Swapping residues in a nanobody against bacterial ribosomal protein bS6

Our target was the bacterial small ribosomal subunit protein bS6: MRRYETIFILRPNAGEEEINRVIESTSKIILDEKGTIIELAKWGMKKLAYLIKKESLGYYVYCDYAGTPAAVSEIERKFRIDDLVLKYLTIKTANSITEEGIEEAMAAIAAKATALQESEETDDGESDDVENNDDEDAE

The starting nanobody, numbered sequentially along its chain, was: EVQLVESGGGLVQPGGSLTLSCAASGFTFIFIQMAWYRQAPGKKRELVAYIVTDRNTLYMKSVKGRFTISRDNAKNSVYLQMNSLRAEDTAVYYCAADPDGDDRWYWGQGTLVTVSS

Here is the predicted structure of the unmutated complex.
């Protein structure tokens, strides 16, 4: 297994069902080739750096995954023929990744969730680490 | 607004089974990465299971083979099937989601699981 990051950009008028079908097709190709999705993020609507197919906005989807070159080729083939897909980019981020490496990468995302919750509450502690608690205690 | 509501916790004997449910609302559920976490008394909250798609899951080492995470997109729900429960599985279990993909995770209130004879 190799590690890849794929970003794909969908038409801004794509509905949620259409977006989800493209994501489902992509994830099925990865999983059918015995790959693993490490992270999938709907980054959402963003302004494009230049017009693509007359669009100035696009819906961004990010996927970090372990997969085969064959899976990448099939994913990109489907993107090329899909009218919803404005643009895509795949980067190989590692020539090989082990099952342990995949599990560590996925666990790091989960650790980020709890650490970000605690850290953001502290960093947003100006929005007041529990403003209700502080106010209530002050009374 | 985003809401996650866990249910299904309770008291169970070692070797027993429970199914936890997490009902989600306030966001489009499908293809949102979701997870179950747990926090035992005096310990940090830890990942139990993570799901991206029905076929793409991760489990912590101590629960692999015993617990199964699943989702039902029609019911906007995520489940944790817990089998062969052990005393060490005693904790408050939390459902969590990152619906916007921006690392802003939302959490439920938690449901208590007690494994004791």
């Amino acid at each position: 297994m190799r590690r890849y990051e794929t970003i794909f950009i969908l038409r801004p008028n794509a509905g949620e069902e259409e977006i989800n079908r493209v994501i489902e097709s992509t994830s099925k190709i990865i999983l059918d080739e015995k790959g693993t999705i490490i992270e999938l993020a709907k980054w959402g609507m963003k302004k494009l750096a230049y017009l693509i197919k007359k669009e100035s906005l696009g819906y961004y989807v990010y996927c970090d995954y372990a997969g085969t070159p064959a899976a990448v080729s099939e994913i990109e083939r489907k993107f090329r023929i899909d009218d919803l897909v404005l643009k895509y980019l795949t980067i190989k981020t590692a020539n090989s990744i082990t099952e342990e490496g995949i599990e560590e990468a996925m666990a790091a995302i989960a650790a980020k969730a709890t650490a970000l919750q605690e850290s953001e509450e502290t960093d947003d502690g100006e929005s007041d680490d529990v403003e209700n608690n502080d106010d209530e205690d002050a009374e | 607004e985003v809401q996650l509501v866990e249910s299904g916790g309770g008291l169970v004997q070692p070797g027993g089974s429970l199914t936890l449910s997490c009902a989600a609302s306030g966001f489009t559920f499908i293809f949102i990465q979701m997870a179950w976490y747990r926090q035992a008394p005096g310990k940090k909250r830890e990942l139990v299971a993570y799901i991206v798609t029905d076929r793409n899951t991760l489990y912590m080492k101590s629960v692999k083979g015993r617990f199964t995470i699943s989702r039902d997109n029609a019911k906007n729900s995520v489940y944790l099937q817990m089998n062969s429960l052990r005393a060490e599985d005693t904790a408050v279990y939390y459902c969590a989601a990152d619906p916007d993909g921006d690392d802003r995770w939302y959490w439920g209130q938690g449901t208590l699981v007690t494994v004791s004879s």

Every structure and every effect on binding described here was predicted by computation, and none was measured.

The first candidate carried p.Asn56Phe in the binder's CDR2, where Asn56 rested against the target's Leu31 and Ile37 and hydrogen-bonded to the backbone of Ile37. In the event of this swap, the prediction went, affinity would fall sharply. The nanobody could no longer be placed reliably on the target. A phenyl ring cannot supply that hydrogen bond, and it was probably too bulky as well. The starting design stayed.

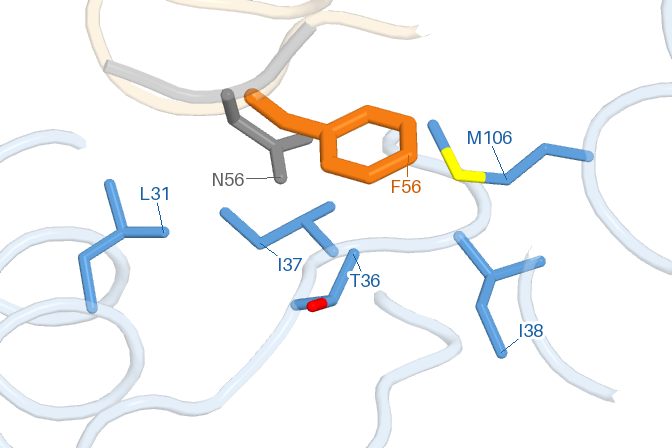
The p.Asn56Phe variant laid onto the earlier pose, with the old side chain gray, the new one orange, and target residues including Leu31 and Ile37 blue. Throughout, dashed lines are the polar contacts of just the one model drawn; only those that persist from model to model count as bonds in the text.

Next came p.Asp103His in CDR3. The binder's Asp103 formed a salt bridge with the target's Lys112, touched Leu116 and sat near the negative charge of Glu39. Predicted affinity after the swap improved, making this the best design so far. Histidine hydrogen-bonded to Glu39 and lay against both it and Lys112. Elsewhere, the binder's Tyr50 gained a hydrogen bond to the backbone of target Ile38, although its Ile30 lost contact with target Asn20 and its Asp98 came near Glu39. Relieving the repulsion at position 103 was plausibly worth more than the salt bridge.

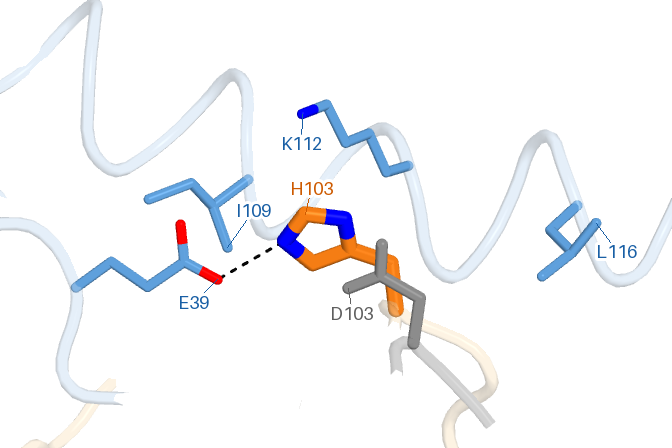
The p.Asp103His swap beside target Glu39, Ile109, Lys112 and Leu116.

With His103 carried forward, the next candidate made p.Asn56Leu, replacing the asparagine that touched target Leu31 and bonded to the backbone of Ile37. The computed consequence was much worse binding than in the best design so far. No dependable arrangement of the complex emerged. Leucine might seem suited to such hydrophobic neighbors, but the site apparently called for something small and polar.

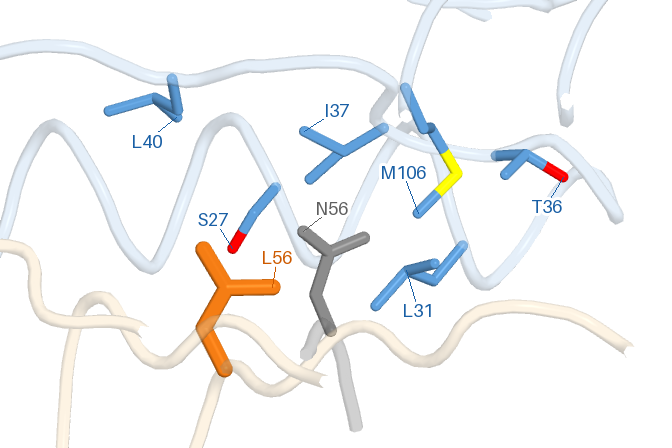
The p.Asn56Leu swap among target residues including Leu31, Ile37 and Met106.

Then came p.Gly101Pro in CDR3, where the binder's glycine made a backbone hydrogen bond to target Trp43. For this variant, binding was expected to be far weaker than for the best design so far. Its position on the target was uncertain. Proline lacks a backbone amide hydrogen and restricts how a loop can bend, and either property could have disrupted that bond.

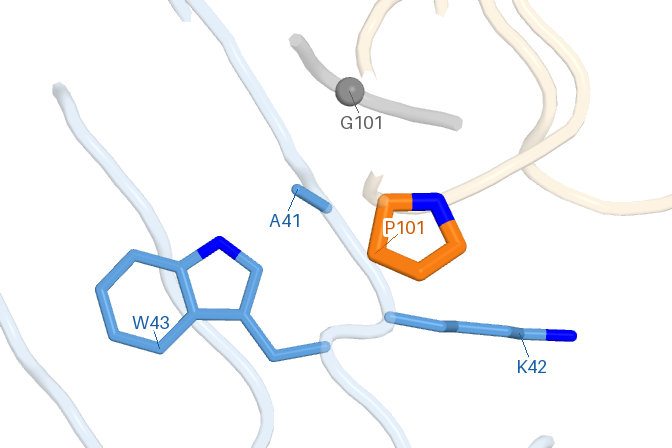
The p.Gly101Pro swap with target Ala41, Lys42 and Trp43.

Another candidate, p.His103Glu, replaced the histidine that bonded to target Glu39 and leaned on Lys112. With this swap, the modelled complex seemed more loosely bound, so histidine stayed. Glutamate restored the salt bridge to Lys112 but put a negative charge back beside Glu39. The binder's Asp100 gained a backbone bond to target Lys42, while its Thr28, Ile30 and Tyr50 each lost a contact. Both acids had now fared worse than histidine, which suggested repulsion from Glu39.

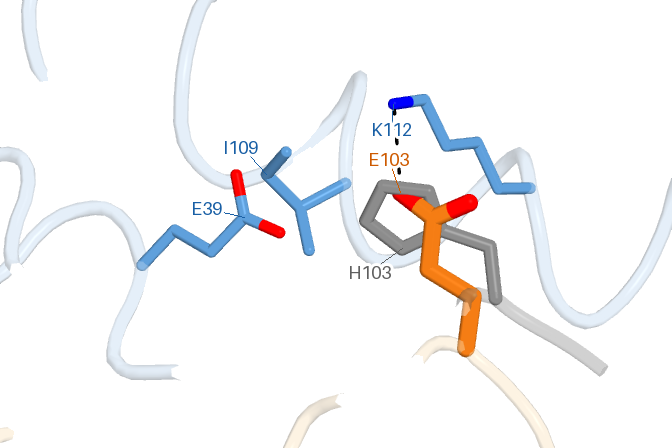
The p.His103Glu swap with target Glu39, Ile109 and Lys112.

The swap p.Pro99Trp changed a CDR3 proline that only grazed target Lys42. In that event, affinity was predicted to decrease, and the swap was dropped. Tryptophan found no lasting contact, and the binder's His103 stopped packing against target Glu39. Perhaps the proline helped to shape the loop for its neighbors.

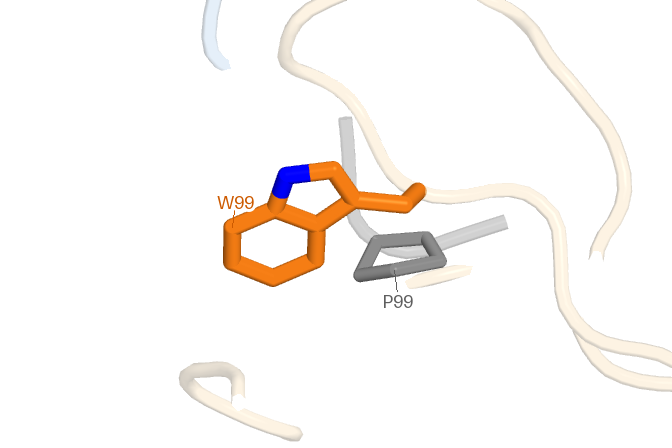
The p.Pro99Trp swap, with no target residue near enough to be drawn.

In CDR2, p.Arg55Asn replaced an arginine that, in the best design so far, only brushed target Leu31. Computed affinity after the swap was reduced. Asparagine brushed Leu31 just as lightly, so the local contacts did not explain the result. Farther away, the binder's Phe31 and His103 lost their packing against target Asn20 and Glu39, respectively. Arginine was kept.

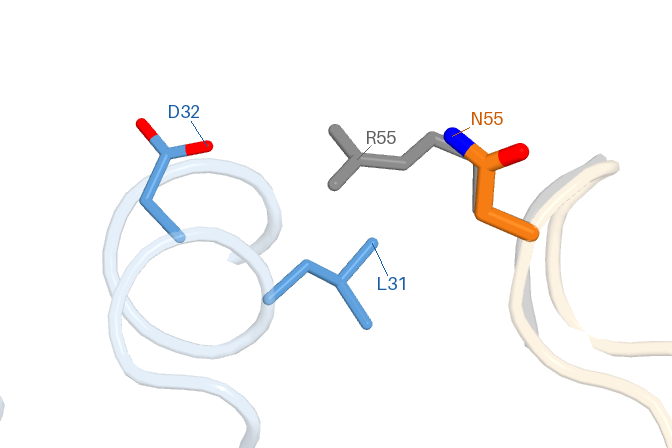
The p.Arg55Asn swap beside target Leu31 and Asp32.

The next candidate carried p.His103Trp, again changing the binder's contact with target Glu39 and Lys112. Here the predicted consequence was that binding worsened greatly. Tryptophan lay against Glu39, Ile109 and Lys112, but the hydrogen bond to Glu39 was gone, and the binder's Trp107 lost contact with target Ala113. The larger ring touched more residues, yet it may have been too bulky to let the surrounding interface settle.

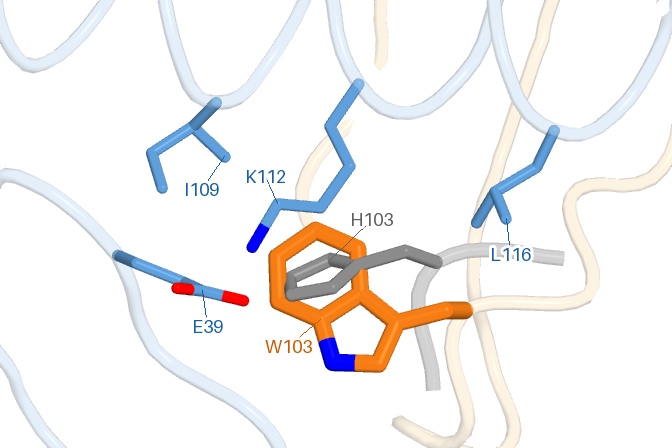
The p.His103Trp swap with target Glu39, Ile109, Lys112 and Leu116.

Back in CDR2, p.Asn56Thr replaced the asparagine that touched target Leu31 and Ile37 and bonded to the latter's backbone. For this variant, expected binding was weaker than for the best design so far. Threonine kept only the packing against Ile37, and the nanobody shifted on the target. It cost less than phenylalanine or leucine had, but its branched shape may have kept its hydroxyl from reaching the backbone.

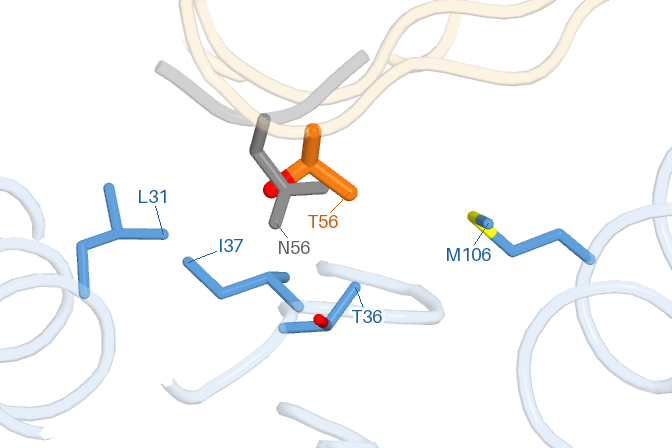
The p.Asn56Thr swap with target Leu31, Thr36, Ile37 and Met106.

In CDR1, p.Gln33Trp replaced a glutamine in light contact with target Glu39, Leu40 and Ile109. In the event of this swap, modelled affinity dropped steeply, and glutamine stayed. There was no trustworthy placement from which to read new contacts. Light contact need not mean spare room, and tryptophan probably did not fit.

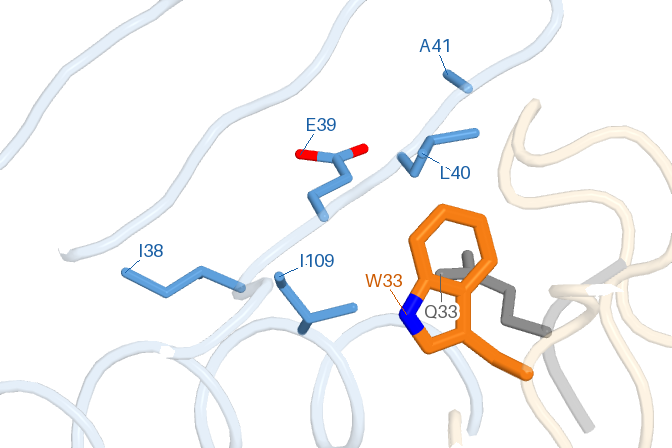
The p.Gln33Trp swap among target residues including Glu39, Leu40 and Ile109.

Also in CDR1 was p.Ile30Arg, at an isoleucine whose only contact was a backbone hydrogen bond to target Lys42. Predicted affinity after the swap improved, and this candidate became the best design so far. Arginine kept the backbone bond, lay along target Asn20 and formed a salt bridge with Glu24. A long, positive side chain likely suited this acidic face of the target's helix.

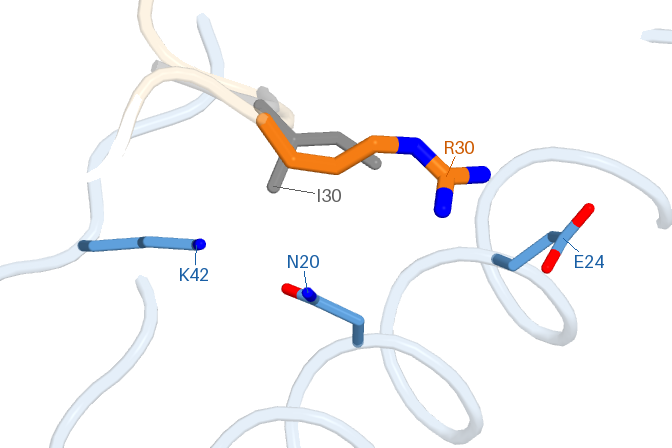
The p.Ile30Arg swap with target Asn20, Glu24 and Lys42.

On that background, one candidate combined p.Phe31Asn, p.Asn56Ser and p.His103Asn. The binder's Phe31 had rested on target Asn20, Ile23, Glu24 and Leu40. Its Asn56 had touched and bonded to Ile37, and its His103 had bonded to Glu39 and touched Lys112. The computed consequence of the three together was improved binding, and all were carried forward.

Asn31 now hydrogen-bonded to target Asn20 and Glu24 while still touching Ile23. Ser56 preserved both contacts with target Ile37, and Asn103 touched only target Lys112. Elsewhere, the binder's Arg30 gained a salt bridge to target Glu17, its Arg55 bonded to the backbone of Leu31, and its Gln33 traded a bond to Glu39 for one to the backbone of Leu40. Its Thr28 lost contact with target Glu16. A better polar match was a plausible reason, but this candidate alone could not divide the credit.

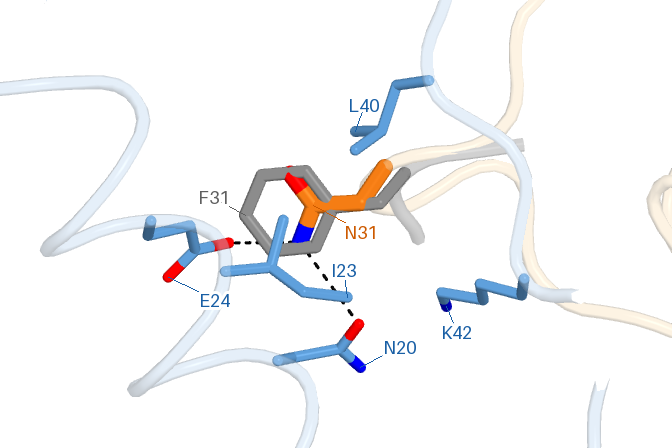
The p.Phe31Asn swap with target Asn20, Ile23, Glu24, Leu40 and Lys42.

Next, p.Ser56Asn reversed one of those swaps, at the serine that touched target Ile37 and bonded to its backbone. For this variant, binding was expected to be far weaker than for the best design so far. Asparagine made the same bond and also touched target Leu31, but the nanobody shifted. Its Tyr37 and Arg55 lost their bonds to the backbones of target Ala110 and Leu31, respectively. This isolated serine's value in the new background, where its smaller size probably let those other bonds form.

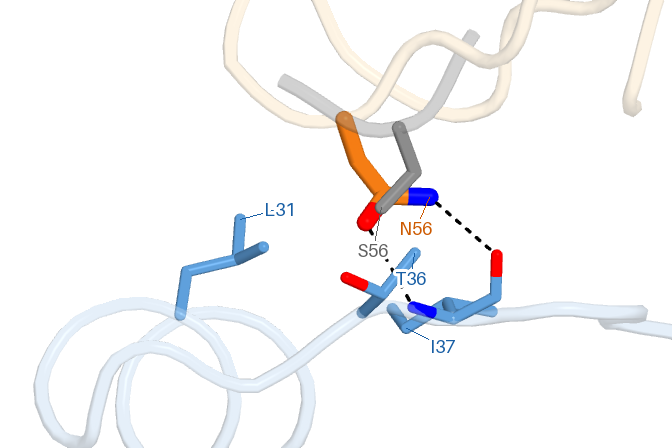
The p.Ser56Asn swap with target Leu31, Thr36 and Ile37.

The swap p.Ile32Thr changed a CDR1 isoleucine that lay against target Lys42. With it, the modelled complex seemed about as tightly bound, and isoleucine was retained. Threonine hydrogen-bonded to Lys42, and the binder's Thr28 gained contacts with target Glu16 and Lys42, but its Gly101 lost the bond to Trp43. The gains and losses may have cancelled.

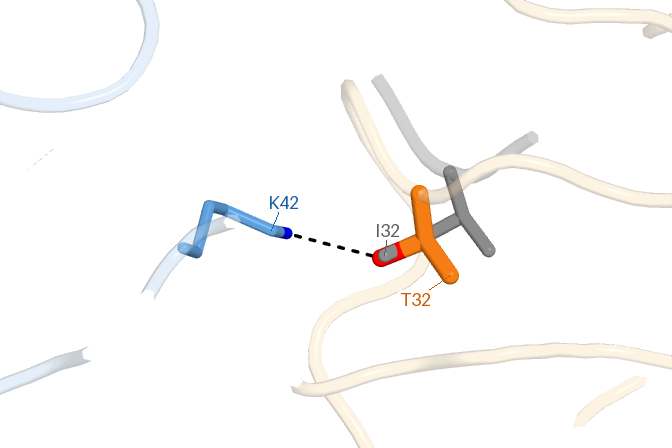
The p.Ile32Thr swap beside target Lys42.

Another candidate combined p.Asn31Thr, p.Arg55Thr and p.Trp105Glu. The binder's Asn31 had bonded to target Asn20 and Glu24, its Arg55 had held Leu31 and formed a salt bridge with Asp32, and its Trp105 in CDR3 had covered Ala113. In the event of all three swaps, affinity was predicted to decrease greatly. The complex had no reliable arrangement. Losing polar links and a hydrophobic contact together could have been responsible, though no single swap could be blamed.

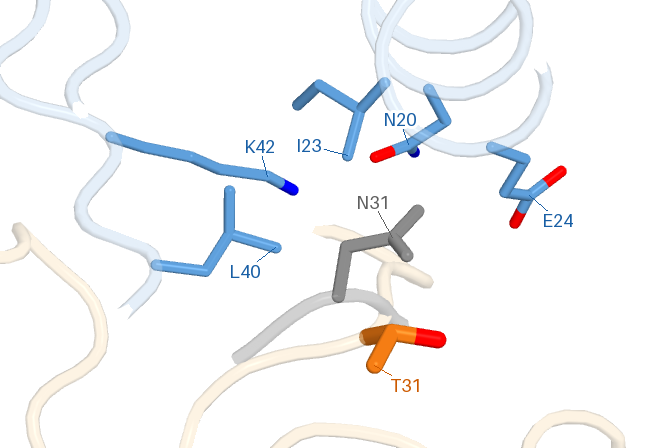
The p.Asn31Thr swap, with the variant laid onto the earlier pose, near target residues including Asn20, Ile23 and Glu24.

The best design overall carried p.Ile30Arg, p.Phe31Asn, p.Asn56Ser and p.Asp103Asn relative to the start. It had a confidently modelled interface and was predicted to bind far better than the starting nanobody.

Its sequence was: EVQLVESGGGLVQPGGSLTLSCAASGFTFRNIQMAWYRQAPGKKRELVAYIVTDRSTLYMKSVKGRFTISRDNAKNSVYLQMNSLRAEDTAVYYCAADPDGDNRWYWGQGTLVTVSS

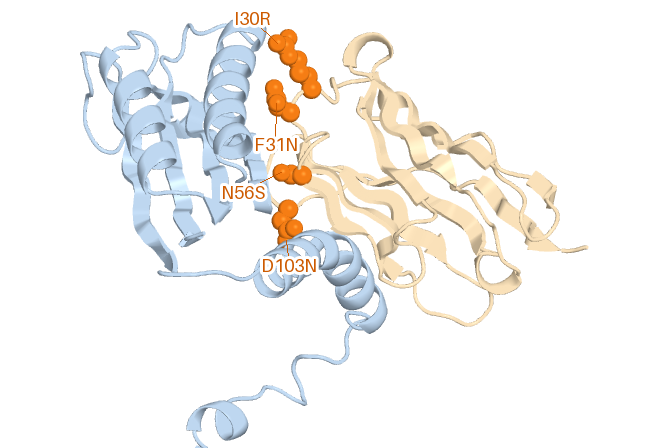
The whole final complex, with the target pale blue, the binder pale orange and the side chains that differ from the start as orange spheres.

So what did this target want from a binder? In CDR1, the predictions favored a long, positive residue at position 30 to meet target Glu17 and Glu24. A hydrogen-bonding asparagine at 31 accompanied it, although that swap was never tested alone. In CDR2, they favored arginine at 55, beside target Leu31 and Asp32, and a small serine at 56 that could bond to the backbone of Ile37. At binder position 103, between target Glu39 and Lys112, they favored a modestly sized polar residue without a negative charge. The binder's Tyr37, Leu47, Tyr50, Leu58, Trp105 and Trp107 supplied aromatic and hydrophobic packing along the target's helix from Glu103 to Thr114, though none was tested individually.

The predictions disfavored acids at binder position 103, hydrophobic or branched residues at 56, and tryptophan at 33, 99 or 103. They also favored leaving Pro99 and Gly101 in place, probably to preserve the shape of CDR3.